The target was an Lrp/AsnC family transcriptional regulator from Burkholderiaceae.

Target sequence: MQASQTQIDAFNSLSTKEISDTQKRIVETFGGDLRLTFTREEIAARVSLKVATVCGRVNELVKAGVLAGRGDTKRPGHRNKEQLIGLPVEVAA

Starting minibinder: QLSRLQYYGITLAMQNAMRRVRRIAEEEDENGEEELRELLRVLARYERKIRRFPDAEDRRRAEELARAFREALRSVLAAVKRRRRRRRRRR

All structures and outcomes below were computed from a structural model, so they are plausible predictions and not measurements.

## N31G/L39M

Carrying N31G/L39M, the binder was predicted to bind more strongly than the starting design, and this mutant became the template. In helix 2, G31 gave up a backbone hydrogen bond to target R35, while M39 lay against target L34 as leucine had. Flexible methionine may have fitted that hydrophobic side chain better, but neither change was tested alone.

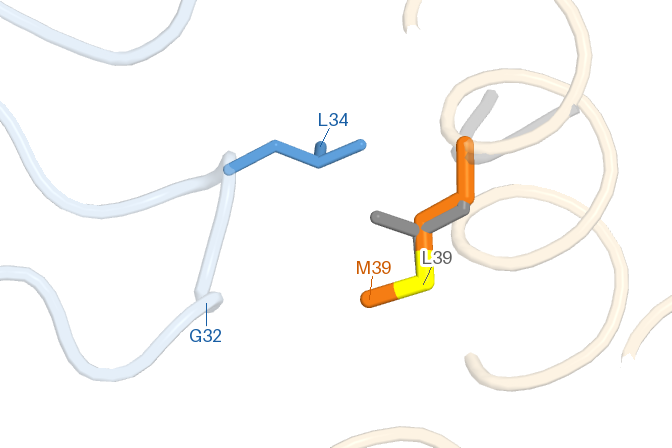
L39M beside target G32 and L34, with the old side chain gray, the new one orange and target residues blue. Dashes in these pictures mark polar contacts in a single prediction; only those that persist from model to model count as bonds in the text.

## L2E/R48K

The prediction for L2E/R48K was that binding went sharply down. Binder L2, in the N-terminal loop, had rested on target A64, whereas glutamate met target K63. Position 48 in helix 2 made no stable contact with either side chain. Losing a nonpolar contact was one possible cause.

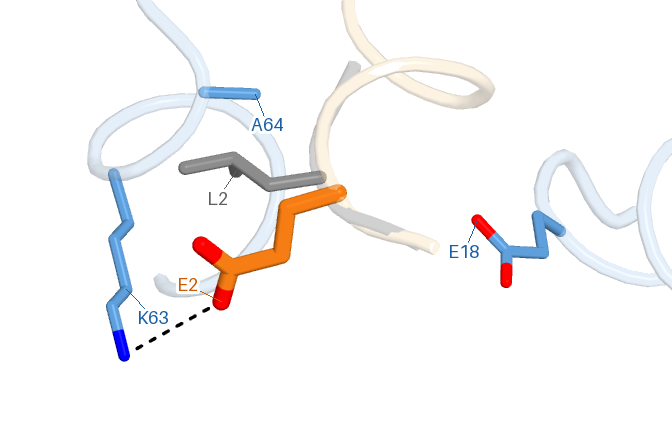
L2E near target E18, K63 and A64.

## L2I/Y8A

Following L2I/Y8A, modelled binding was greatly reduced. Isoleucine preserved the contact with target A64, but in helix 1, where Y8 had covered target E18 and I19, alanine reached only I19. Binder R20 also lost its packing against target D33. Removing the aromatic ring seemed the likelier cause.

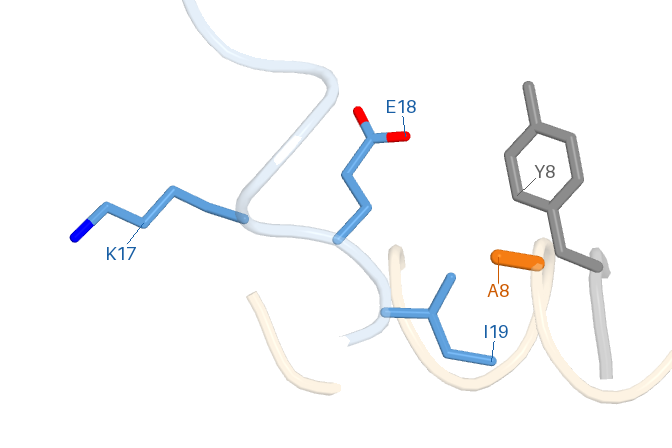
Y8A near target K17, E18 and I19.

## R4F/R20K

Predicted affinity for R4F/R20K was severely compromised. In the template's helix 1, R4 grazed target K17, and R20 lay against target G32 and D33, forming a salt bridge with the latter. The mutant could not be placed reliably, so no new contacts could explain the loss.

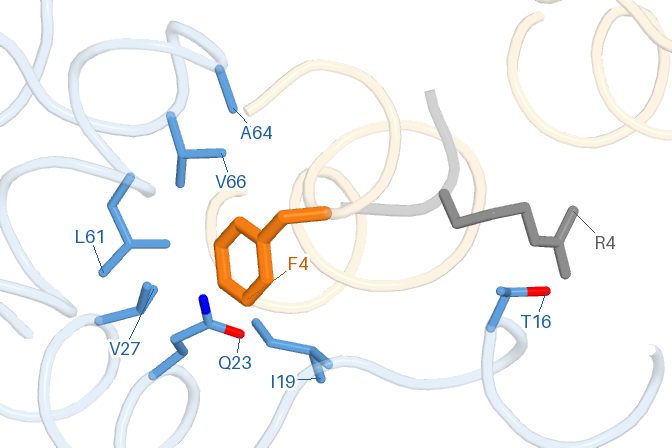
R4F, overlaid on the template's pose, with target T16, I19, Q23 and A64 among the residues drawn.

## V42W/Y46A

With V42W/Y46A, the binder was expected to be far weaker than the template. In helix 2, alanine lost the tyrosine's hydrogen bond to the target V66 backbone and its packing against V66 and P88. The bulky W42 touched target L34 and P88, where valine had touched P88 and V89. The binder shifted and its E38 left target L34. New links from binder R19 to target E28 and binder K49 to target G65 apparently did not compensate.

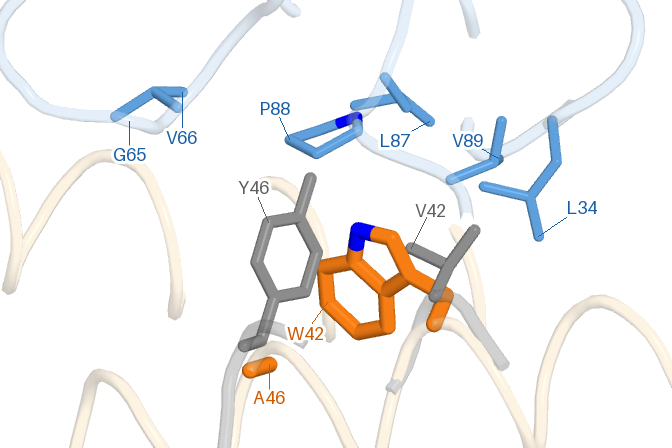
V42W/Y46A among target L34, G65, V66, L87, P88 and V89.

## Y8A/M39A

For Y8A/M39A, computed binding was steeply down. Binder A8 still reached target E18 and I19, but A39 only brushed target L34, which binder V42 now contacted. Shortening two large side chains probably left less surface buried.

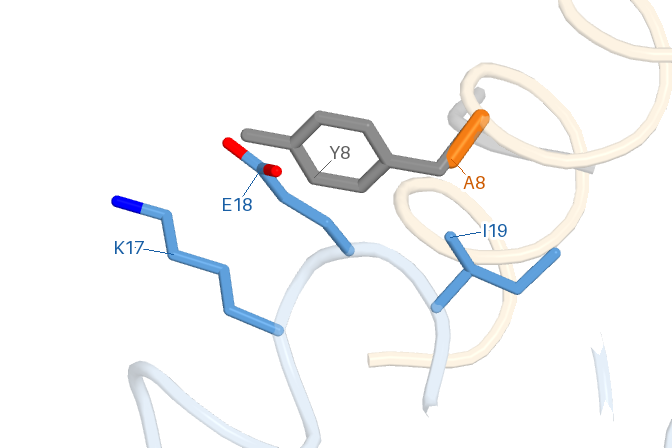
Y8A beside target K17, E18 and I19.

## Q1T/I10F

After Q1T/I10F, predicted binding was much reduced, and no dependable pose emerged. Binder Q1 had only skimmed target T16, while I10 in helix 1 had sat against target V66. A rigid ring may have been too large there, though its effect was not isolated.

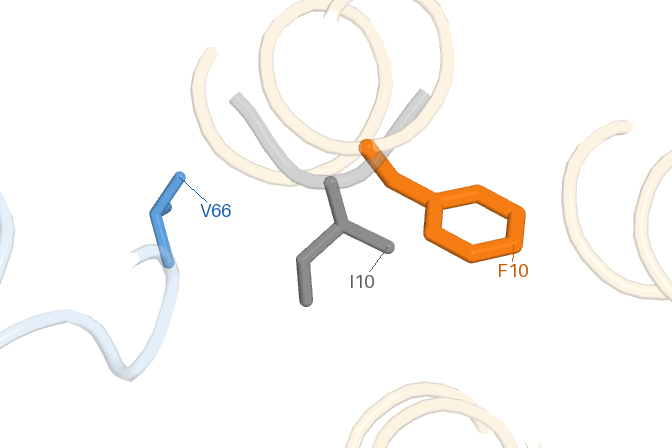
I10F, overlaid on the template's pose, beside target V66.

## Q15K/E38L

Modelled affinity for Q15K/E38L was improved, and both changes entered the template. Position 15 in helix 1 had no lasting contact before or after. In helix 2, L38 kept the contact with target L34, plausibly giving it a better-matched, nonpolar neighbour and removing a negative charge near target D33 and E90. Binder R41 also gained a salt bridge to target E90. The contacts pointed to E38L without excluding help from Q15K.

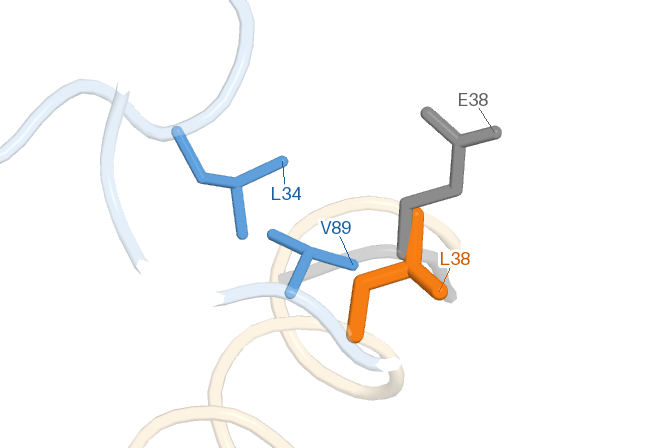
E38L beside target L34 and V89.

## Y8A/T11L

Carrying Y8A/T11L, the binder was predicted to be much weaker than the new template. A8 stayed on target E18 and I19. In a shifted pose, binder position 11, previously free, reached target L14, and binder K15 reached target F11. These gains seemingly cost more than they returned: binder I10, N16 and E35 lost interactions with target V66, E28 and L34, respectively.

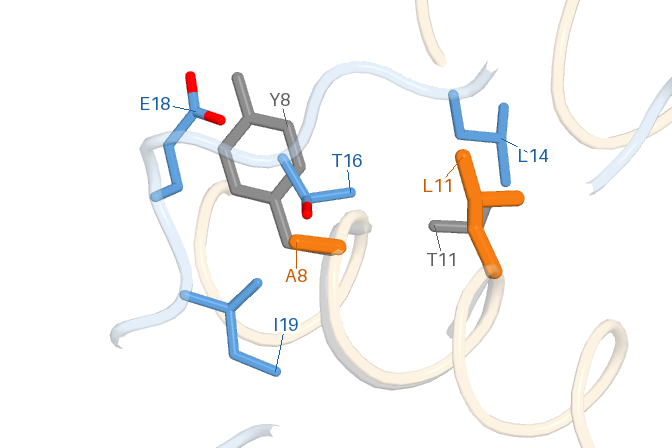
Y8A/T11L near target L14, T16, E18 and I19, with the template overlaid on the new pose.

## R4K/A78P

The computed call for R4K/A78P was that binding went down. Lysine lay against target E18 as arginine had, while binder R20 lost contact with target G32. Position 78 had no steady target contact, but proline may have disturbed helix 3, since it cannot donate a backbone hydrogen bond.

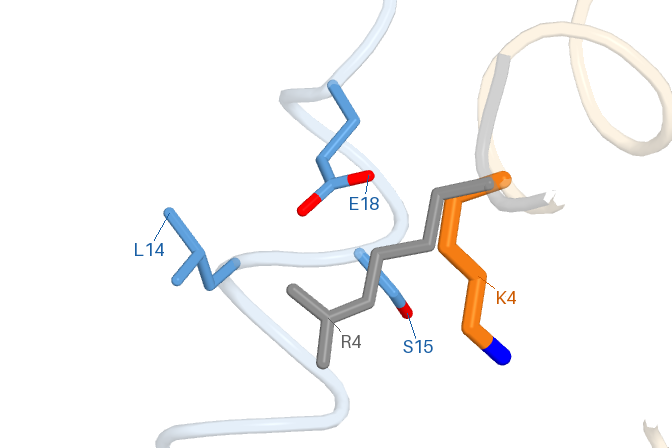
R4K near target L14, S15 and E18.

## L5H/L12Q

Following L5H/L12Q, predicted binding fell greatly, leaving the pose uncertain. In helix 1, L5 had nestled among target I19, Q23, E60 and A64, and L12 had lain on target K24 and V27. More polar side chains probably suited these packed sites poorly, though either change could have dominated.

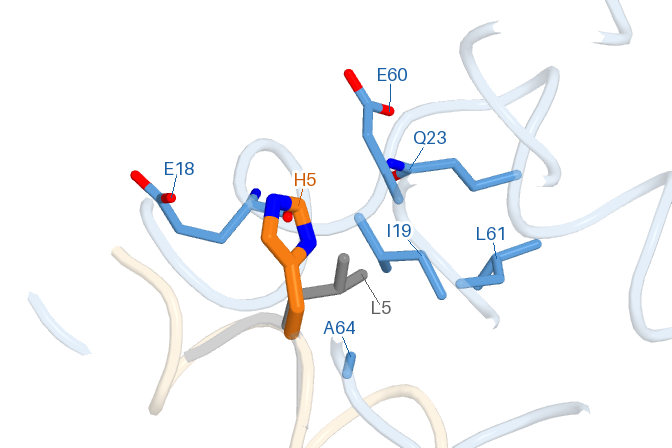
L5H, overlaid on the template's pose, among target E18, I19, Q23, E60, L61 and A64.

## T11I/N16L

Expected affinity for T11I/N16L was badly compromised. In helix 1, L16 exchanged the asparagine's hydrogen bond to target E28 for packing against V27 and E28, and still touched G31. Position 11 remained without a stable partner. Binder I10 came off target V66, while binder V42 gained target L34. The contacts did not reveal which change was costly.

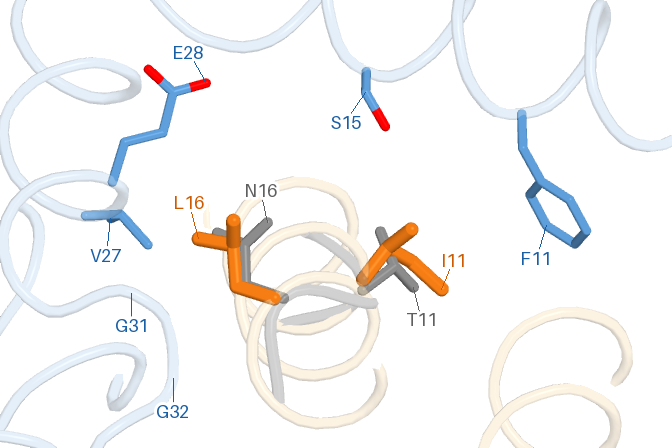
T11I/N16L near target F11, S15, V27, E28 and G31, with the template overlaid on the new pose.

## Y46F/K49N

With Y46F/K49N, the binder was modelled as far weaker than the template and had no trustworthy placement. Phenylalanine kept the ring that had packed against target V66 and P88, but lacked a hydroxyl for bonding to the V66 backbone. Since binder K49 had only grazed target A64 and G65, the missing hydroxyl was the stronger suspect.

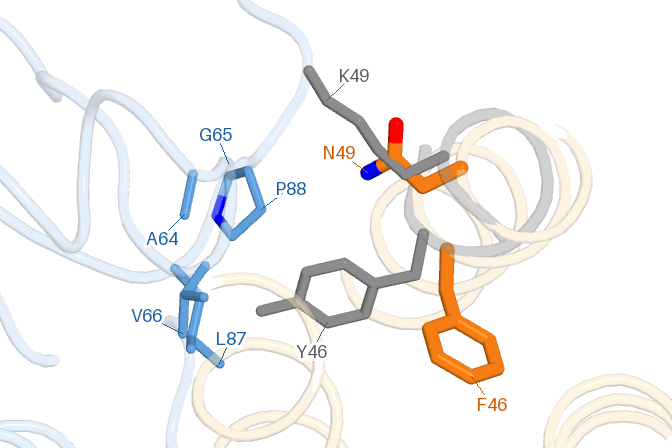
Y46F/K49N, overlaid on the template's pose, near target A64, G65, V66, L87 and P88.

## L38V/R41Y

The prediction for L38V/R41Y was that binding went far down, with no reliable pose. Valine, shorter and less suited to helices, may not have matched leucine's packing on target L34. Tyrosine could not replace the salt bridge from binder R41 to target E90.

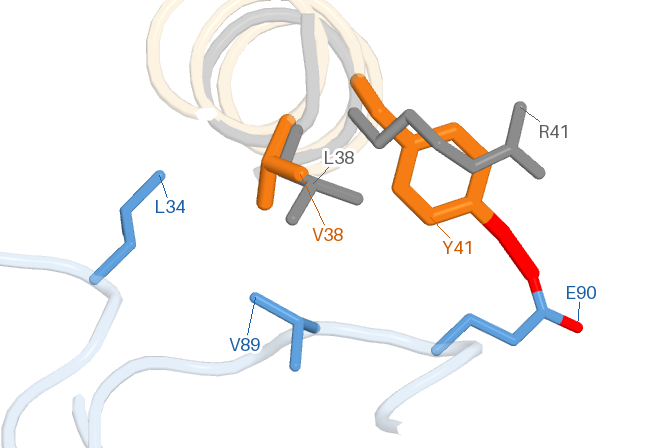
L38V/R41Y beside target L34, V89 and E90.

## R4K/N16L

Following R4K/N16L, predicted binding was enhanced, and both changes joined the template. K4 kept the contact with target E18, and L16 again traded a hydrogen bond for broader packing across target V27, E28 and G31. This time binder I10 stayed on target V66. Both changes had appeared in losing mutants, suggesting that A78P and T11I had been the liabilities, or that these two helped only together.

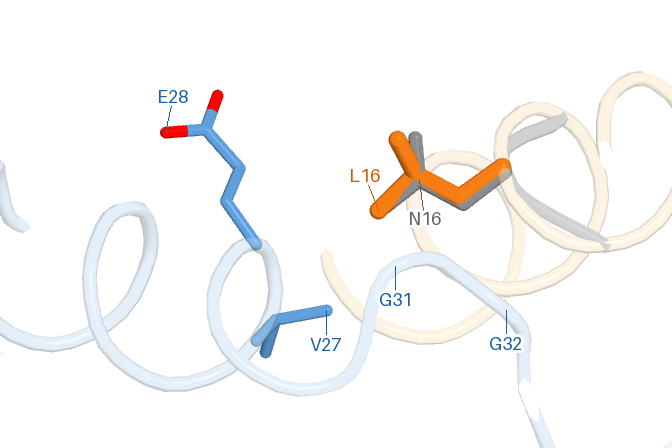
N16L beside target V27, E28, G31 and G32.

## A13G/E35W

Computed affinity for A13G/E35W was heavily compromised, and the pose was unresolved. Binder E35 had packed against target L34 and R35 and formed a salt bridge with R35, despite the nearby negative charge of target D33. Tryptophan removed that charge pairing. Glycine may also have loosened helix 1, where A13 had lightly touched target V27 and V66.

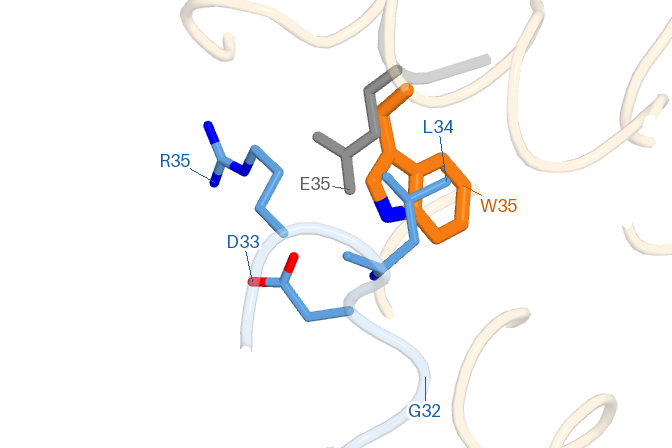
E35W, overlaid on the template's pose, near target G32, D33, L34 and R35.

## Y8V/A17G

Carrying Y8V/A17G, the binder was expected to be much weaker than the template. Valine lost the tyrosine's hold on target E18 and I19, while G17, like alanine, just brushed target G32. Binder R20 and E35 lost packing against target D33 and L34, respectively, although binder V42 gained L34. Both the lost ring and a less stable helix 1 could have contributed.

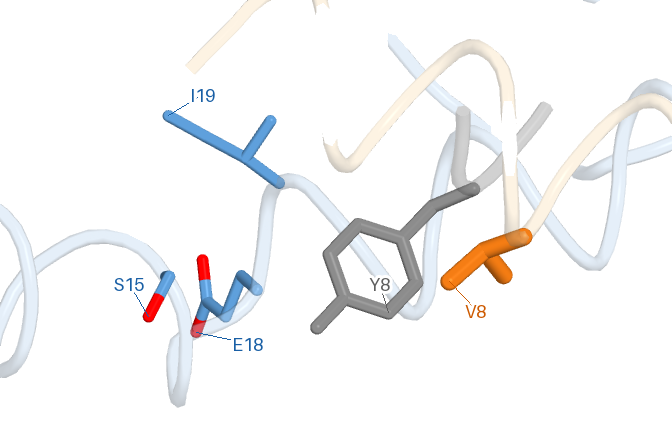
Y8V near target S15, E18 and I19.

## R20T/R45L

For R20T/R45L, modelled binding was sharply down. The short, neutral threonine scarcely reached target G31, G32 and D33, and the salt bridge to D33 disappeared, which may explain part of the drop. In helix 2, L45 kept target P88 and added E90, but binder I10 and V42 lost target V66 and P88, respectively.

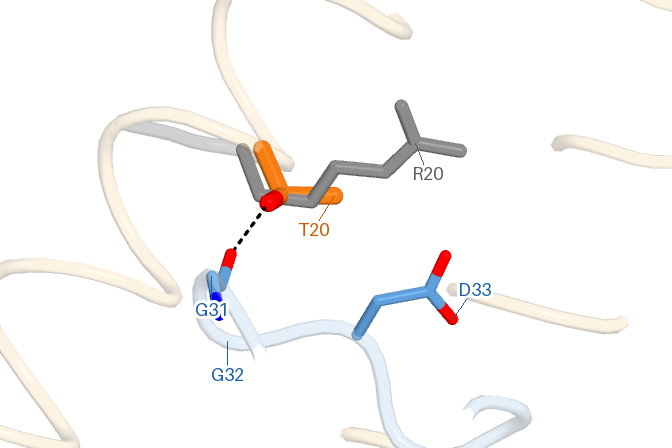
R20T near target G31, G32 and D33, with the template overlaid on the new pose.

## Best design and target preferences

The best design carried R4K/Q15K/N16L/N31G/E38L/L39M. It had a confidently modelled interface and was predicted to bind far better than the start.

Final sequence: QLSKLQYYGITLAMKLAMRRVRRIAEEEDEGGEEELRLMLRVLARYERKIRRFPDAEDRRRAEELARAFREALRSVLAAVKRRRRRRRRRR

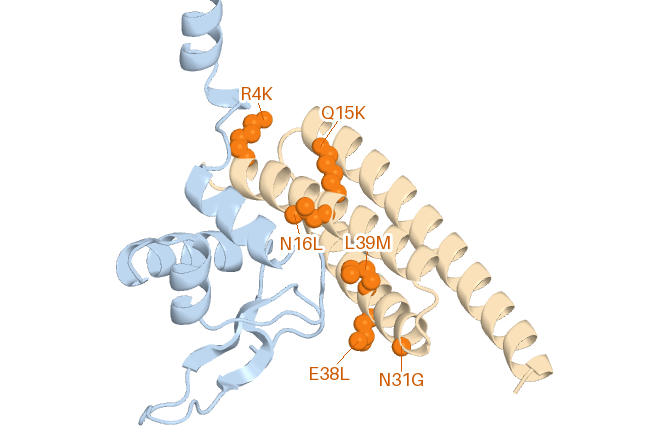
The final complex, with the target pale blue, the binder pale orange and side chains that differ from the start as orange spheres.

The predictions favored a mostly nonpolar face across two binder helices, although paired changes left each position's role an inference. In helix 1, that meant L5 and Y8 around target I19, I10 on target V66, and L12 and L16 around target V27. In helix 2, it meant L38 and M39 on target L34, V42 on target P88 and V89, and a tyrosine at 46 to hydrogen-bond with the target V66 backbone. Charge was favored where it had a partner, as in binder R20 with target D33 and binder E35 with target R35.

The predictions argued against shrinking binder Y8, R20, L38, M39 or Y46, putting polar residues at 2, 5 or 12, adding aromatic bulk at 4, 10, 35, 41 or 42, and placing glycine at 13 or 17 or proline at 78. They also disfavored mutants that gained new contacts while pulling binder I10 off target V66.